A tyrosine in a loop, flanked by a proline and a threonine, was the only aromatic residue of the site considered here. The target carrying it was a response regulatory domain-containing protein from Marispirochaeta, and the binder was a 63-residue minibinder. All structures and binding effects described here were predicted by computation, and none was measured.

Target sequence: MNSEGQKVILVCDDEDLMRQVAGSILERAGYAVLHAAGGEEAVLTYQRKSPEVDLVLMDLSMPEESGLDVFRRLKACDAKVRVLFSSGFQNDERLETALREGALGFLQKPYTMDKMLRMVRKYV

Starting binder sequence: MKEFRRERRKERREKIKAARKEILDLFNEEIEKIPISDHKKFYKILKFFQEKMKELEKEIKKQ

Predicted structure:
Amino acid sequence: MNSEGQKVILVCDDEDLMRQVAGSILERAGYAVLHAAGGEEAVLTYQRKSPEVDLVLMDLSMPEESGLDVFRRLKACDAKVRVLFSSGFQNDERLETALREGALGFLQKPYTMDKMLRMVRKYV
Amino acid sequence: MKEFRRERRKERREKIKAARKEILDLFNEEIEKIPISDHKKFYKILKFFQEKMKELEKEIKKQ
């Protein structure tokens, strides 16, 4: 939660257009949004802003560093980090592993704006 | 000769960066117009701009 009382969502996705849509939808729903285009940026942003960050919306399939690896790095910074994954593949072993390691859930791509907002509201 | 090539590469990067920014700016403008409840229009616009971004990436690879 930021100084204005908004819940803060960190959106991590290497696909610029999808990340911008997710951010726009969340902002229109009253959330503050932080952006990361990859794992390094996500970790640095989380470290800088972690007291404020209420939820991380993490893409599982990023080419440079998988969302699972980024999740593990975030947990090393803050064991209480709250992560909701997005994925194009329901049967991804990395998703199963992430859930076992404490991720809150996942959001199947392509998803509706309503479903994304419902899932975010459930966990923030 | 090396200076000429280095300067041409810099100009090309700036043109690509500018073209990419223009696509992203237009996309954001269009997304802001879509009612939250209109999921089909959201994905139609996303698909259109994804194709525009792919076209830009093709032009980059030709050089």

Each candidate was made by mutating the best design so far and was then compared with it. The starting binder could not be placed on the target with confidence.

The first candidate, I34M, was predicted to bind worse. It replaced a branched side chain in the binder's loop with a more flexible one. Neither version had a dependable placement, so no contact could explain the difference, and I34 stayed.

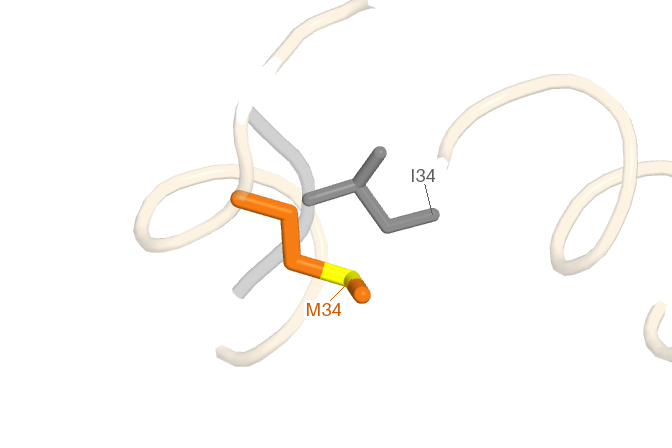
The I34M site, with the old binder laid onto the new pose, the old side chain gray, the new one orange and no target residue (blue in these close-ups) near enough to draw. Dashes in these pictures mark polar contacts in a single prediction; some don't hold up in repeat predictions, and the text doesn't count them.

R20V, in the binder's first helix, was expected to hurt binding. A long, positively charged side chain became a short, nonpolar one that suits helices less well. The pose remained uncertain, and the mutation was dropped.

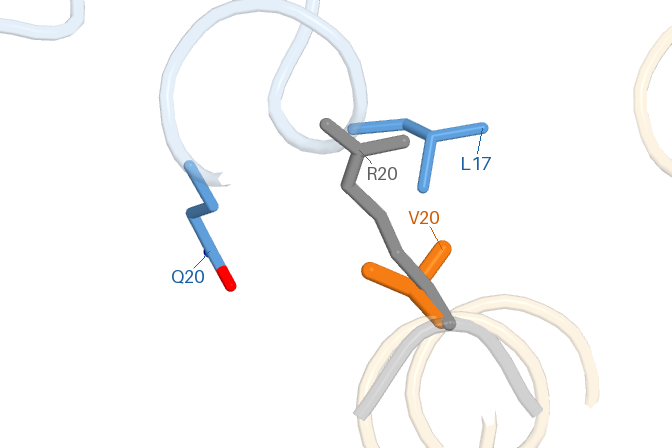
R20V with target L17 and Q20, the old binder laid onto the new pose.

With I36W, binding was predicted to weaken. Tryptophan added a large, rigid ring to the loop, but without a reliable complex there was no telling whether its bulk was the cause. I36 was retained.

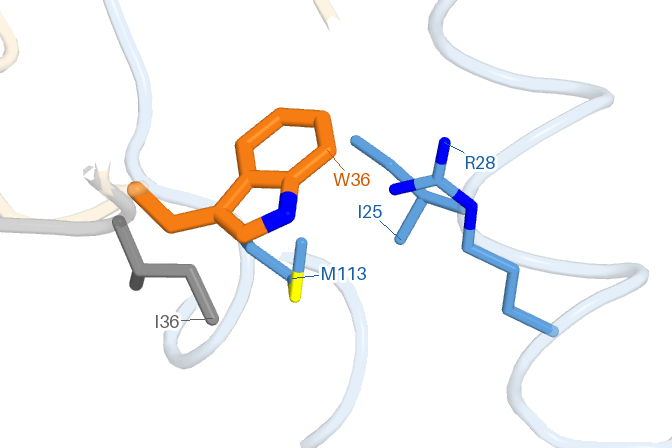
I36W with target I25, R28 and M113, the old binder laid onto the new pose.

R20K was predicted to diminish binding. Lysine kept the positive charge while giving up arginine's broad, hydrogen-bonding guanidinium group. The binder still had no settled position, and arginine remained.

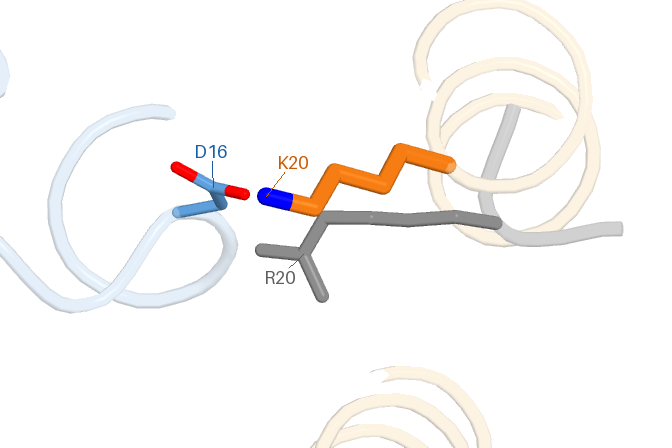
R20K with target D16.

The pair F27V+I34M was predicted to bind worse. It removed an aromatic ring from the first helix and repeated the loop methionine. No trustworthy contacts emerged to separate their effects, and both were discarded.

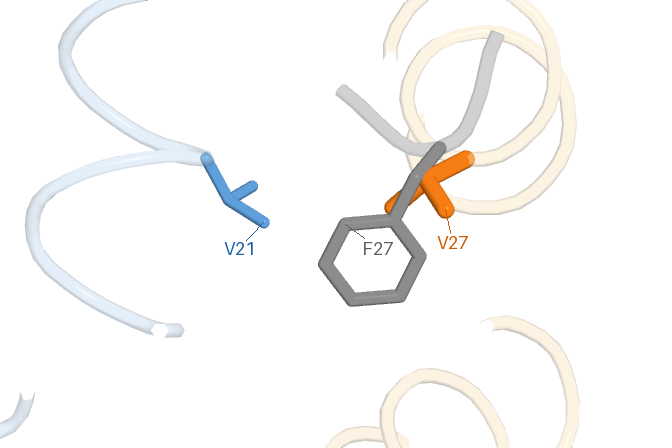
F27V with target V21, the old binder laid onto the new pose.

P35A+Y43F was expected to hurt binding. Alanine relaxed a proline's constraint on the loop, while phenylalanine removed a hydroxyl from the second helix. The complex was again too uncertain to interpret, so the starting sequence stood.

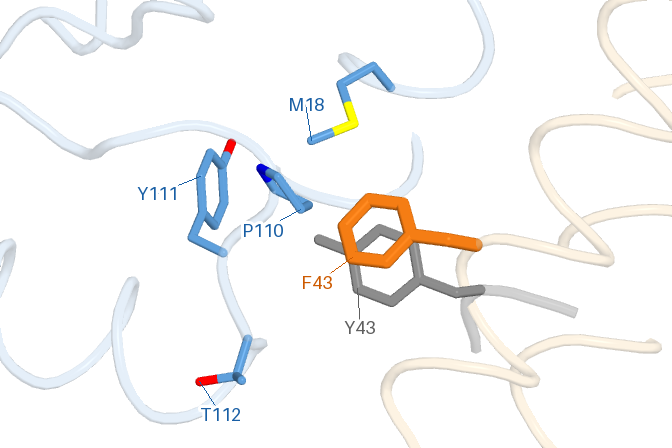
Y43F with target M18, P110, Y111 and T112.

Q50K, in the second helix, was predicted to boost binding. The binder now took up a credible pose, in which K50 formed a salt bridge with target E15 and lay against target L17. Lysine plausibly suited this spot because its charged tip could meet an acid while its hydrocarbon stem covered a leucine. This became the best design so far.

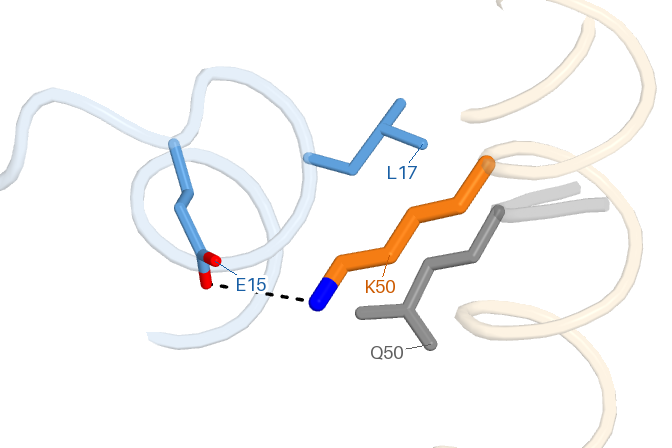
Q50K with target E15 and L17.

Y43F, now on its own, was predicted to weaken binding. Binder Y43 had rested against target P110 and M113 and hydrogen-bonded to the backbone of target Y111. With phenylalanine, the pose became unreliable again. Since only the hydroxyl had been removed, that hydrogen bond probably helped to locate the binder on the target's loop. Tyrosine was kept.

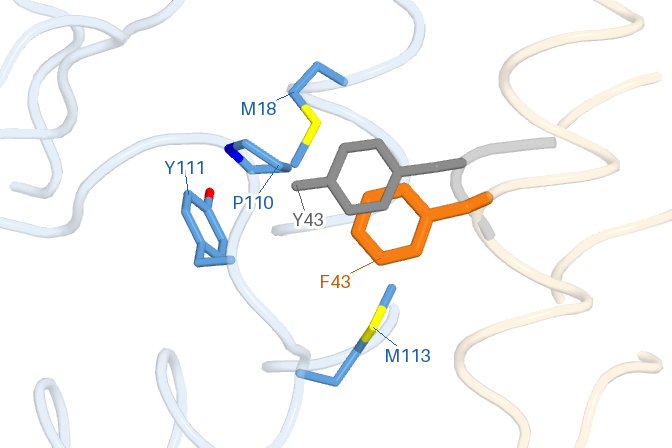
Y43F with target M18, P110, Y111 and M113.

The candidate carrying E22P was predicted to bind better. Neither residue at this first-helix position made lasting contact with the target. Elsewhere, binder I31 came to touch target Q20, and binder L24 left target L17. Proline often bends a helix and may have shifted this one, although the contacts did not explain the gain. P22 was carried forward.

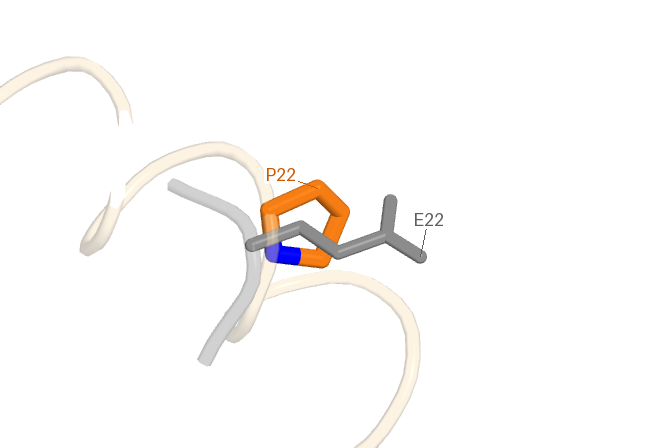
E22P, with no target residue near enough to draw.

N28A+H39D was expected to help binding. In the first helix, N28 had leaned on target Q20, which the smaller alanine only grazed. In the second, D39 preserved the histidine's contact with target T112 and added a hydrogen bond to the backbone of target M113. Binder L24 also returned to target L17.

Aspartate is a good acceptor for exposed backbone amides near the start of a helix, which offered one possible explanation. Neither mutation was tested alone, however, so the credit belonged to the pair, and both were kept.

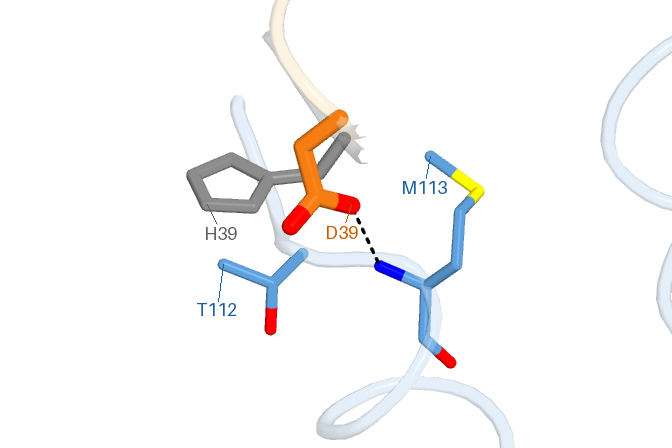
H39D with target T112 and M113.

R20I was predicted to diminish binding sharply. Binder R20 had formed a salt bridge with target D16, whereas isoleucine merely sat against that acid. Binder I31 lost target Q20 and V21, and D39 lost its backbone hydrogen bond. New contacts from binder I34, I36 and F42 to target M113, D114 and T112, respectively, did not compensate.

Losing the charge pair was a likely cause. Yet lysine, like valine, had fared worse in the poorly placed starting binder, suggesting that arginine's reach and shape mattered as well as its charge. R20 stayed.

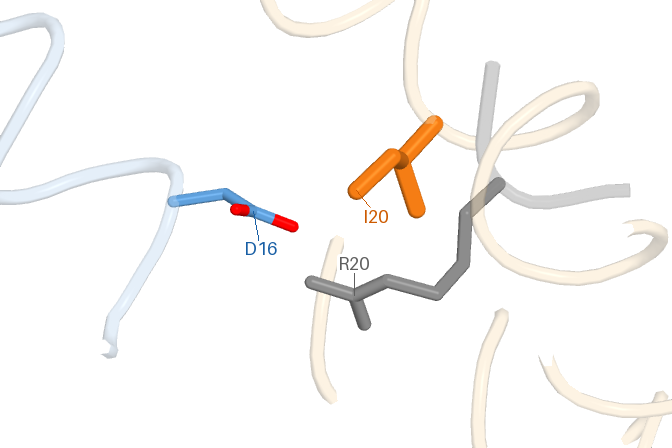
R20I with target D16.

For P35I, the prediction was much weaker binding. The loop proline had only brushed target R28, but with isoleucine the binder could no longer be placed reliably. So small a contact hardly accounted for this. Proline more likely held the loop in a useful shape, an idea also compatible with the earlier result for P35A+Y43F. P35 was retained.

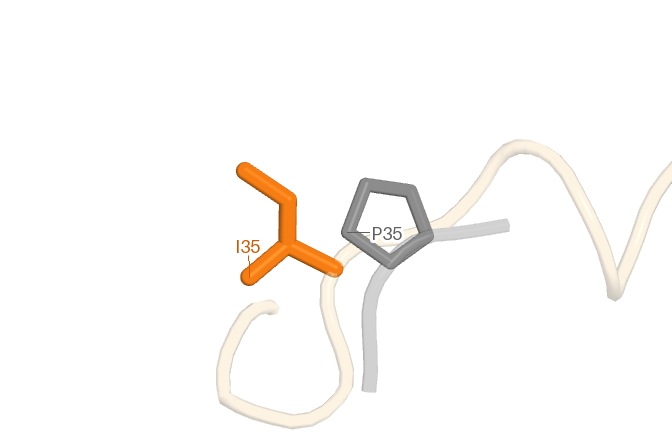
P35I, with no target residue near enough to draw.

F27V, this time alone, was predicted to strengthen binding. Phenylalanine had contacted target L17, Q20 and V21, and valine kept L17 and Q20. Binder I31 moved from target Q20 and V21 to I25, binder E32 met target R28, and binder I34 reached target M113. The hydrogen bond from binder D39 to target M113 disappeared.

The smaller side chain may have let the helix and loop settle differently against the target. Its earlier poor showing had come alongside I34M and in a binder without a dependable pose, so the benefit may have relied on context. V27 joined the best design so far.

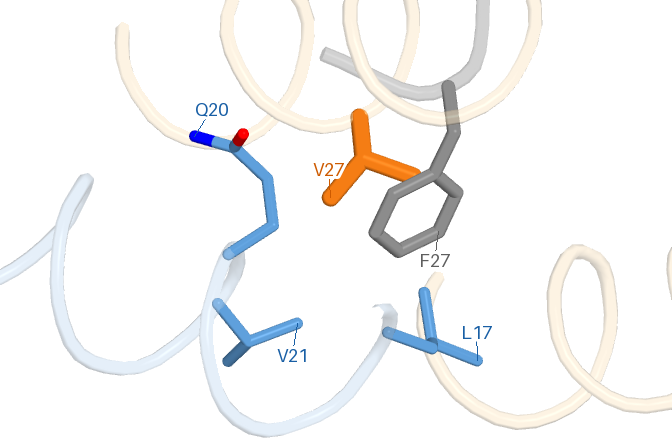
F27V with target L17, Q20 and V21.

K50R was predicted to leave binding about the same. By this stage, binder K50 touched target L17 but no longer bridged to E15. Arginine restored that salt bridge, kept L17 and reached target M18, while binder L46 also gained L17. The added contacts brought no clear advantage, suggesting that either long, basic side chain could serve. Lysine stayed.

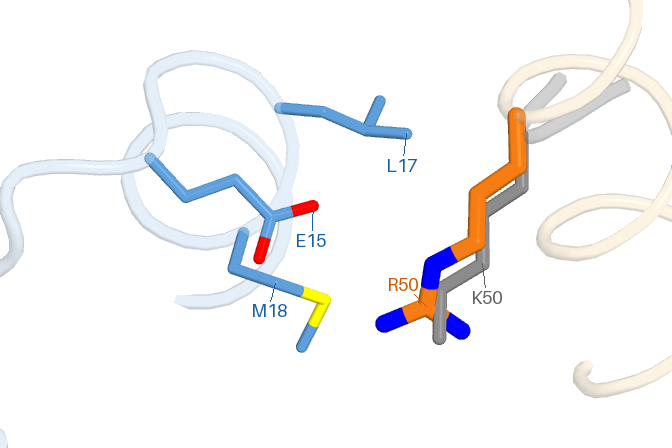
K50R with target E15, L17 and M18.

E32R+L46I was expected to make little difference to binding. At the end of the first helix, E32 had lain against target R28, which the like-charged arginine scarcely reached. In the second helix, L46I traded target M18 for V21. Binder L24 gained a backbone hydrogen bond to target Q20 and binder F42 met target Y111, while binder I36 lost target L117. These gains and losses may have balanced, and neither mutation was adopted.

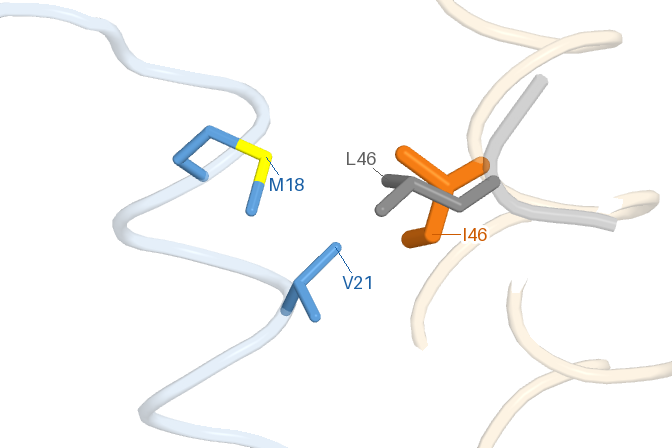
L46I with target M18 and V21.

K58E left predicted binding essentially unchanged. Neither side chain at this second-helix position engaged the target consistently, which probably explained why reversing the charge mattered so little. K58 remained.

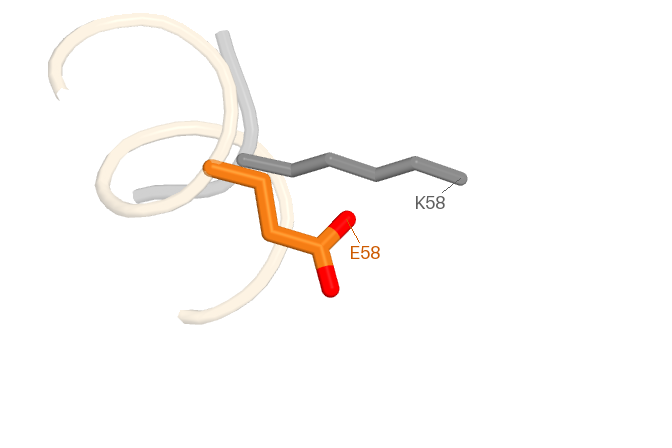
K58E, with no target residue near enough to draw.

The best design overall carried E22P+F27V+N28A+H39D+Q50K. It was predicted to bind far better than the starting binder, and its interface was modelled with confidence.

Final binder sequence: MKEFRRERRKERREKIKAARKPILDLVAEEIEKIPISDDKKFYKILKFFKEKMKELEKEIKKQ

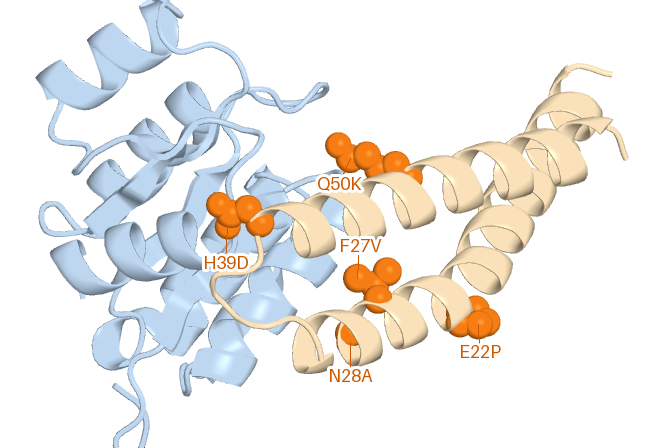
The final complex, with the target pale blue, the binder pale orange and the side chains that differ from the start as orange spheres.

Taken together, the predictions favored nonpolar coverage of the target's helices, supported by well-placed polar groups. Binder L24, V27, F49 and K50 gathered around target L17, while L46 covered M18 and F42 lay across V21, I25, T112 and M113. Further along, binder I31 met target S24 and I25, I34 met M113, and I36 met R28, D114 and L117. Binder I31 and I34 also made backbone hydrogen bonds with target R28. Several of these positions were never varied, so their support was structural only.

The clearest predicted preferences were for arginine at binder position 20, opposite target D16, proline at 35, and tyrosine at 43, whose hydrogen bond in the final model went to the backbone of target P110. Position 50 suited lysine or arginine, and position 27 suited the smaller valine once the binder had a defined pose. P22 was favored for unclear reasons, and A28 and D39 only as a pair. The predictions argued against replacing R20 or P35, removing the hydroxyl of Y43 and, on weaker evidence from the starting binder, putting methionine at 34 or tryptophan at 36.